# Designing a minibinder against an Actinomycetes DUF779 domain-containing protein

The site on this DUF779 domain-containing protein from Actinomycetes posed a problem of mixed chemistry. Its strands and loops placed greasy side chains and exposed backbone beside charged groups, so a binder had to cover the nonpolar surface without burying charges unpaired.

Target sequence: MDPRPLTPRERAVLDALLDSTDGTLRSQAAGVRVVGTCGCGCPSIDFEPGYGLGMTVRADAVVRGTPAGLFLYSVKDQRRGEVLGGIEWDSVEDTDPPEFPSPDLLDIPPRR

Starting binder, a helical protein of 81 residues: NIYEEVLELIENAPKESLEDLEEIADEIIEQLPIDLARRFARLMAGMRIKGYLTEEEKEEAKEIFREAYERAKEAEEKAKQ

Here is the predicted structure of the unmutated complex.
């Protein structure tokens, strides 16, 4: 997949998730691009290749009033250290939305 | 070895076991290959939302750890050669 910019919705969700973190990865937000998607129709996006070790979940969100959620994660890169890895969508139903919901619909508790 | 402990929690999956699993989920996720870690993190996020794992989700978790164990075993054998 050729890298693409984030959509306005993807950008808004990323910013909202980062607001719940300690901010150490905030400086990377402007430079990330979507380099992968799931191909299954869910709105999940990758900012890095999906290989190696060192994944850390940085923020979780629940879509208010639904059994769906999403999370922001980081990965370790040998040269750059910890970098933003992507946003994964989680739903227990067979149907997925074509894009992330508005940040106004997300409950984002502080990460442990 | 941590994989064996996690598989045991999943197989016995009373509510108390799921809370124990959630407490160590971040450590587990960090130690898995990223492709398997993403799958496991989705299961944990779903469990936090619902409060339980379905039988299909339990089987998926077991498959994730079986695959992780096999990859670790193969890597260890190659390192000896």
């Amino acid at each position: 997949m050729d890298p693409r910019p984030l959509t306005p919705r993807e950008r808004a969700v990323l910013d909202a998730l980062l607001d719940s973190t300690d901010g150490t990865l905030r400086s990377q937000a402007a430079g990330v691009r979507v380099v992968g998607t799931c191909g299954c129709g869910c709105p999940s996006i990758d900012f890095e290749p999906g290989y190696g070790l060192g994944m850390t979940v940085r923020a979780d969100a629940v879509v208010r009033g639904t059994p769906a959620g999403l999370f922001l994660y980081s990965v370790k890169d040998q040269r750059r250290g910890e970098v933003l890895g992507g946003i994964e969508w989680d739903s227990v139903e067979d149907t997925d939305p074509p894009e992330f919901p508005s940040p106004d619909l997300l409950d984002i508790p502080p990460r442990r | 070895n941590i994989y064996e402990e996690v598989l045991e929690l999943i197989e016995n999956a009373p509510k108390e076991s799921l809370e124990d699993l959630e407490e160590i989920a971040d450590e587990i996720i960090e130690q898995l290959p990223i492709d398997l870690a993403r799958r496991f993190a989705r299961l944990m996020a779903g469990m936090r939302i619902k409060g339980y794992l379905t039988e299909e989700e339990k089987e998926e978790a077991k498959e994730i750890f079986r695959e992780a164990y096999e990859r670790a075993k193969e890597a260890e054998e190659k390192a000896k050669q």

All structures and binding effects described here came from computation rather than experiment. At each step, a script mutated the binder's parent sequence, the best design up to that point, and the variant was compared with it.

## Step 1: E22V+I34L+G46A

Ile34, in helix 3, lay against target residues Gly50 to Leu53 and Val75, with a backbone hydrogen bond to Gly52. Gly46 hydrogen-bonded through its backbone to target Asp90, while Glu22 had no lasting contact. Together the mutations were predicted to impair binding. The variant could not be placed reliably, leaving the cause unresolved.

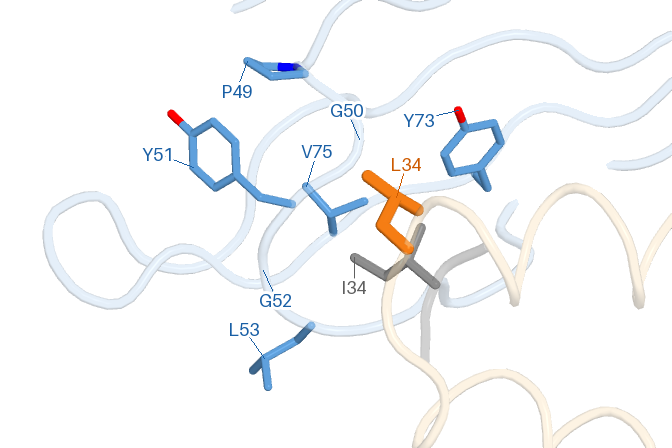
I34L near target Gly50 to Leu53, Tyr73 and Val75, with the old side chain gray, the new one orange and target residues blue. In every panel, a dashed line is a polar contact in that particular model; the description keeps to bonds found in a majority of the models.

## Step 2: D26H

Asp26, in helix 2, formed a salt bridge with target Arg111. Histidine was predicted to impair binding severely, and no dependable binding geometry emerged. Removing a negative charge near that arginine may have been the cost.

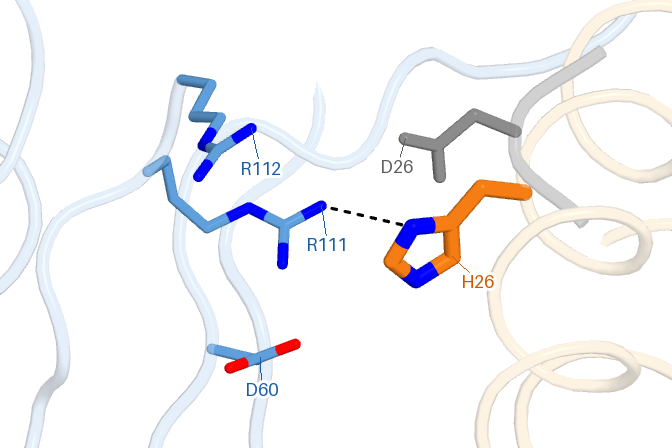
D26H with target Asp60, Arg111 and Arg112.

## Step 3: L32Q

Leu32, in the loop before helix 3, only grazed target Gly52 and Leu53. Predicted binding was impaired by glutamine, and the complex became uncertain. Such light contacts explained little, though leucine may have supported the binder's own loop.

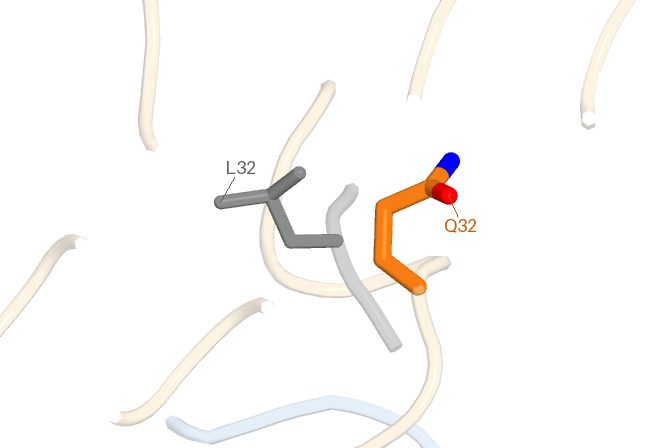
L32Q, with no target residue near enough to be drawn.

## Step 4: A45F+M47L

In helix 3, Ala45 brushed target Phe71 and Asp90, and Met47 had no persistent contact. The pair was predicted to improve binding and became the parent sequence. Phe45 reached target Val62, Ala68, Gly69 and Asp90, while Leu47 stayed off the interface. The ring plausibly filled vacant space, outweighing losses that included Gly46's hydrogen bond, but it was not tested alone.

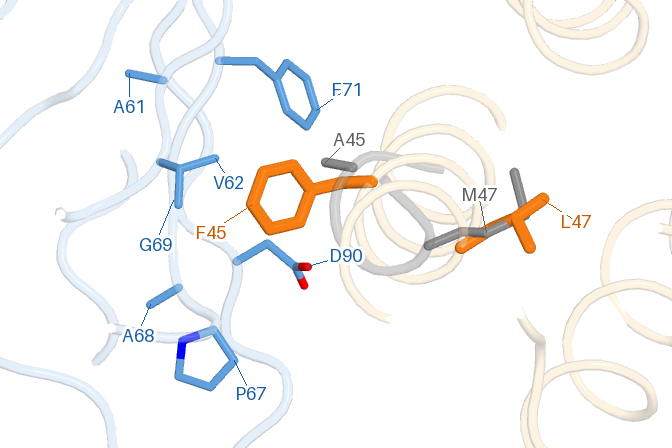
A45F+M47L with target Val62, Ala68, Gly69, Phe71 and Asp90.

## Step 5: E30L+Q31D+I49V

Glu30, in helix 2, rested on target Gly54, hydrogen-bonded to it backbone to backbone, and paired with target Lys76. Gln31 skimmed target Leu53, and Ile49 covered target Val62 and Pro67. The combination was predicted to impair binding greatly. Leu30 kept only the backbone bond, Asp31 and Val49 made no stable contacts, and binder Lys50 left target Val92. Reduced coverage at both ends of the interface probably contributed.

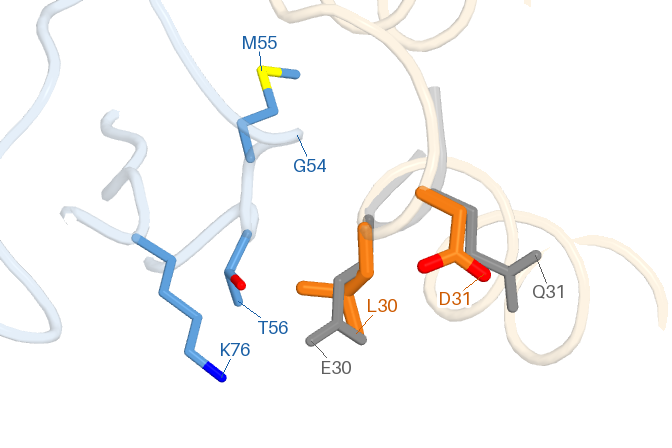
E30L+Q31D with target Gly54, Met55, Thr56 and Lys76.

## Step 6: E30Y

The parent sequence still had Glu30 beside target Gly54 and Lys76. Tyrosine was predicted to improve binding and was carried forward. It preserved the backbone bond and the Gly54 contact but gave up the salt bridge. A flat ring may have covered the glycine better, and an exposed ion pair is often worth little.

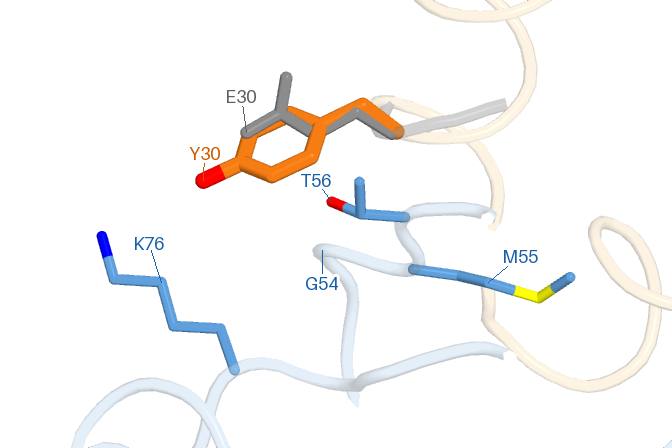
E30Y with target Gly54, Met55, Thr56 and Lys76.

## Step 7: M44L+K50R

Met44, in helix 3, had no regular target partner, and Lys50 leaned on target Val92. Predicted binding was essentially unchanged, so the parent sequence stayed. Leu44 remained out of contact, and Arg50 met Val92, as might be expected of another long, positive side chain. Binder Phe45 shifted its contacts, and Asp26 lost its salt bridge.

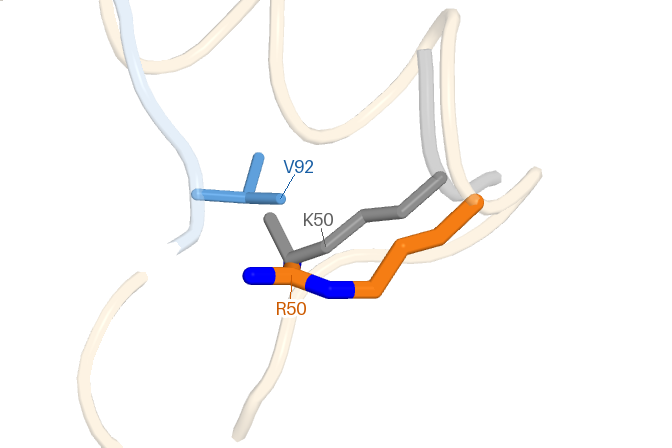
K50R beside target Val92.

## Step 8: Y30D

Tyr30 lay over target Gly54 and bonded to its backbone. Aspartate was predicted to impair binding. It retained that bond and restored the salt bridge to target Lys76, but the packing against Gly54 disappeared, as did binder Asp26's link to target Arg111. Here, coverage seemed more valuable than pairing with the lysine.

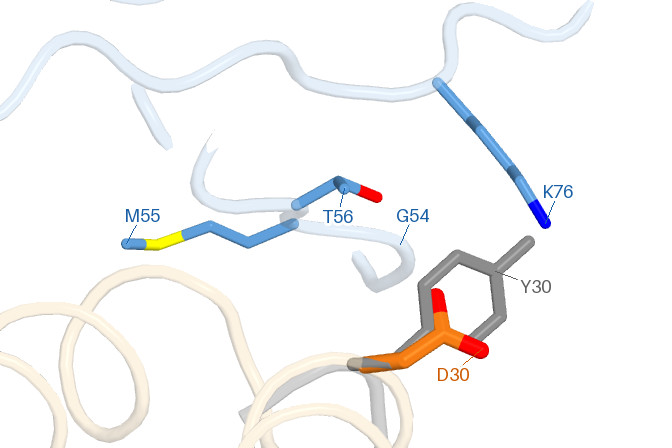
Y30D with target Gly54, Met55, Thr56 and Lys76.

## Step 9: A37V

Ala37, in helix 3, sat against target Met55. Valine was predicted to impair binding sharply, and no trustworthy arrangement was found. Its branched side chain may have crowded a tight spot, and valine also suits helices less well than alanine.

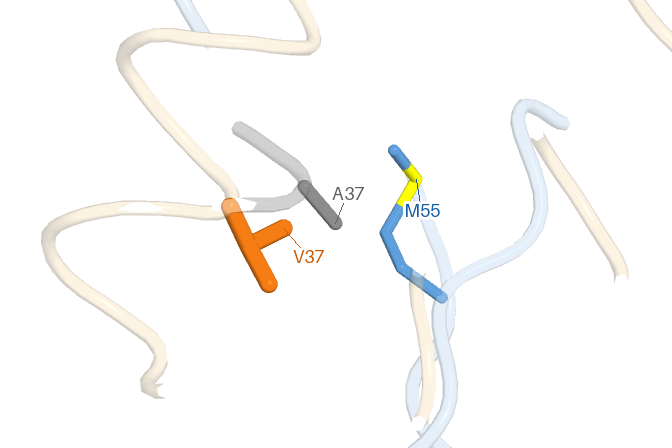
A37V beside target Met55.

## Step 10: A13P+K50R+K73E

Binder Ala13, in a loop, and Lys73, in helix 4, lacked sustained target contacts, while Lys50 touched target Val92. This set was predicted to improve binding and became the parent sequence. Arg50 kept the Val92 contact, and Phe45 exchanged target Val62 and Ala68 for Asp60 and Phe71. Pro13 and Glu73 stayed off the interface. They might have stabilized the fold, but the contacts gave no clear explanation.

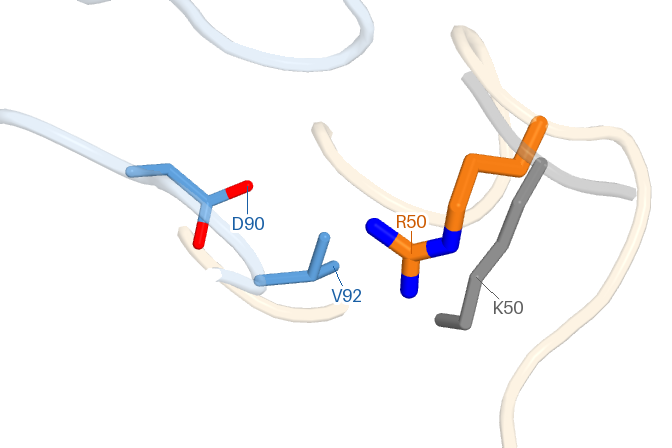
K50R with target Asp90 and Val92.

## Step 11: D35L+R42F

In helix 3, Asp35 grazed target Gly50. Arg42 lay against target Phe71 and Glu88, formed salt bridges with Glu88 and Asp90, and hydrogen-bonded to the Trp89 backbone. Predicted binding was heavily impaired. Leu35 remained peripheral, while Phe42 touched Phe71, Glu88 and Asp90 without any polar bonds. Covering those carboxylates with an uncharged ring was the likely penalty.

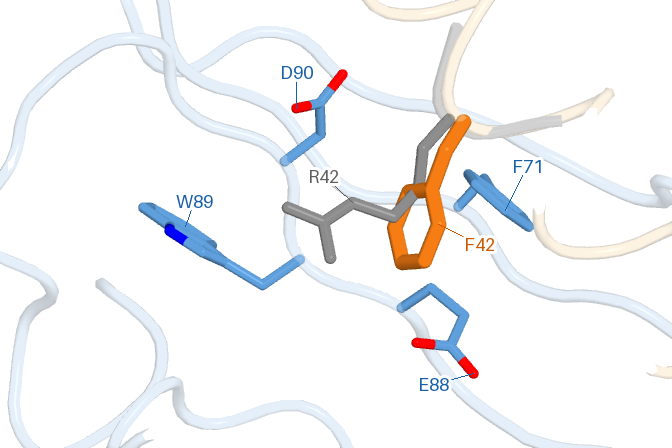
R42F with target Phe71, Glu88, Trp89 and Asp90.

## Step 12: Y30H+A41Q

Tyr30 covered target Gly54, and Ala41, in helix 3, met target Phe71. The pair was predicted to impair binding substantially. His30 added hydrogen bonds to target Thr56 and the Met55 backbone, and Gln41 reached target Val57 and bonded to Asp60. However, binder Arg42 lost its packing against Phe71 and Glu88, suggesting that the larger Gln41 disturbed its neighbor.

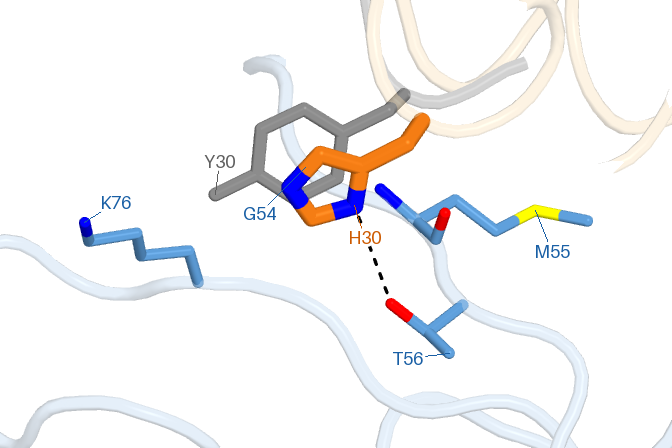
Y30H with target Gly54, Met55, Thr56 and Lys76.

## Step 13: I29L+Y30N+F45R

Ile29, in helix 2, contacted target Met55, Tyr30 covered target Gly54, and Phe45 lay against target Asp60, Gly69, Phe71 and Asp90. These mutations were predicted to impair binding by a wide margin. Leu29 gained a backbone bond to Met55, and Asn30 kept only its backbone bond. Arg45 paired with Asp90 and bonded to the target's Ala61 and Ala68 backbone but left Phe71. The new polar bonds apparently could not replace the aromatic coverage.

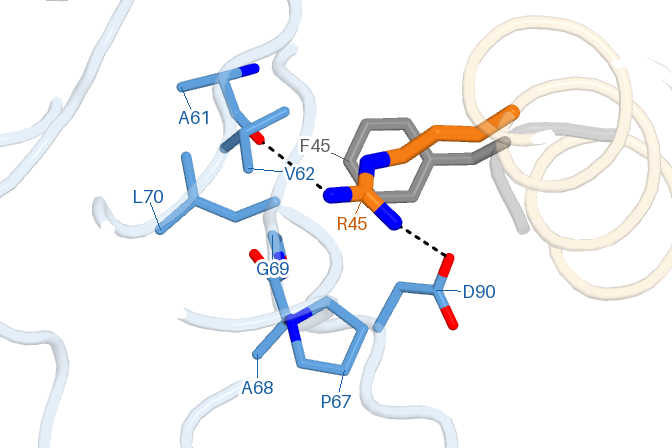
F45R with target Ala61, Val62, Ala68, Gly69 and Asp90.

## Step 14: P13M+P33S+R48K

Pro13 was off the interface, loop residue Pro33 touched target Leu53, and Arg48 paired with target Asp60 while close to the like-charged Arg111. The variant was predicted to impair binding severely, and its placement was unreliable. Losing the prolines may have loosened the loops, or lysine may have paired less well with Asp60.

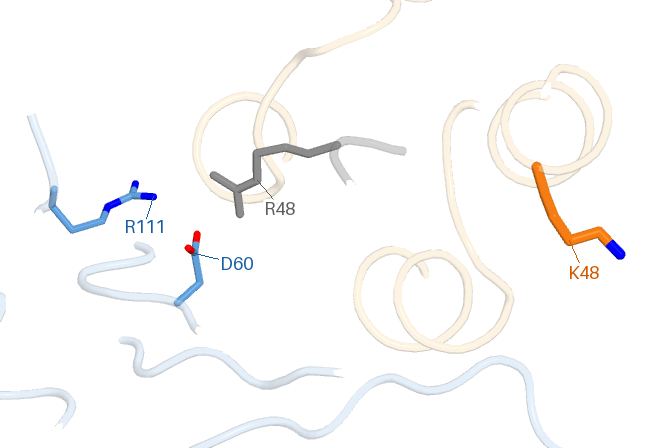
R48K, laid onto the parent's pose, with target Asp60 and Arg111.

## Step 15: Y30D+F45L

Tyr30 again began over target Gly54, and Phe45 against target Asp60, Gly69, Phe71 and Asp90. The prediction showed no appreciable change in binding, and the parent sequence was retained. Asp30 traded packing for the salt bridge to target Lys76, and Leu45 nestled against target Asp60, Gly69 and Leu70. Since Y30D alone had been unfavorable in an earlier parent, leucine may have compensated, or the background mattered.

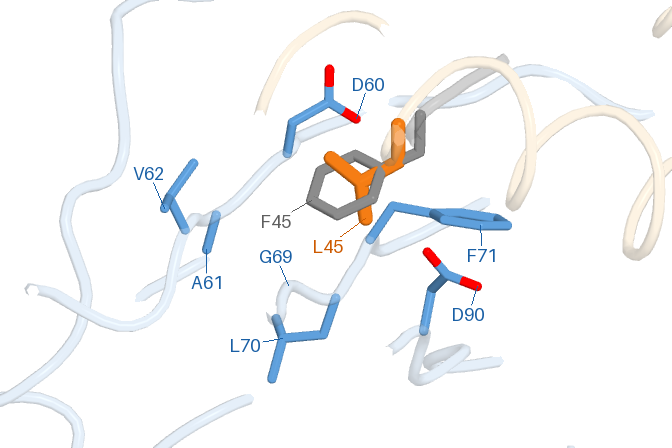
F45L with target Asp60, Gly69, Leu70, Phe71 and Asp90.

## Step 16: Y30M+G46W+I49M

Tyr30 rested on target Gly54, Gly46 skimmed target Asp90, and Ile49 covered target Val62 and Pro67. Together the mutations were predicted to impair binding greatly. Trp46 reached target Val92 and the Ser91 backbone, but Met49 lost Val62 and Met30 lost Gly54. Binder Pro33 and Ile34 also let go of target Leu53 and Gly52, respectively. The bulky tryptophan may have tilted the binder away from that loop.

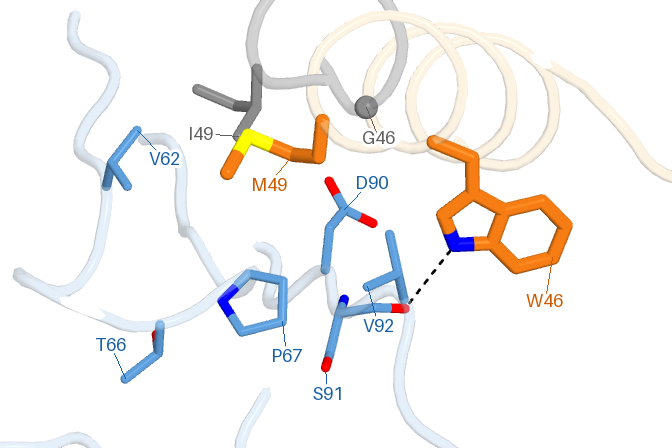
I49M+G46W with target Val62, Pro67, Asp90, Ser91 and Val92.

## The final design and what the target wants

The best design came from step 10 and carried A13P, E30Y, A45F, M47L, K50R and K73E. It was predicted to bind far better than the starting binder, with a confidently modelled interface.

Final sequence: NIYEEVLELIENPPKESLEDLEEIADEIIYQLPIDLARRFARLMFGLRIRGYLTEEEKEEAKEIFREAYERAEEAEEKAKQ

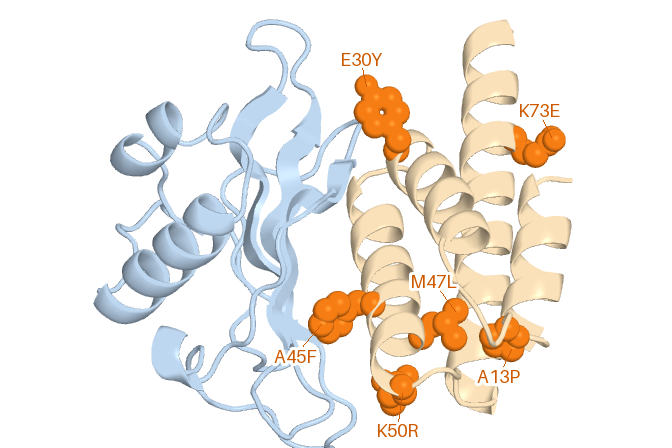
The final complex, with the target pale blue, the binder pale orange and side chains that differ from the start as orange spheres.

The predictions favored nonpolar coverage along the site: binder Ile29 on target Met55, Pro33 and Ile34 on the loop around target Leu53, and Ile49 on target Val62 and Pro67. Position 30 did best with tyrosine over target Gly54. Position 45 suited a large hydrophobic residue, phenylalanine or possibly leucine. Small residues appeared preferable at 37, facing target Met55, and less certainly at 41 and 46.

The favored designs also kept binder Arg38 against target Met55, Tyr73 and Glu88, Arg42 paired with target Glu88 and Asp90, and Arg48 paired with target Asp60. Either lysine or arginine served at 50, beside target Val92. Histidine at 26 and glutamine at 32 were each disfavored, although neither position held a firm contact in the final model. More broadly, the predictions argued against crowding the small positions, leaving the acidic patch without its arginine, and trading close packing for extra hydrogen bonds or salt bridges.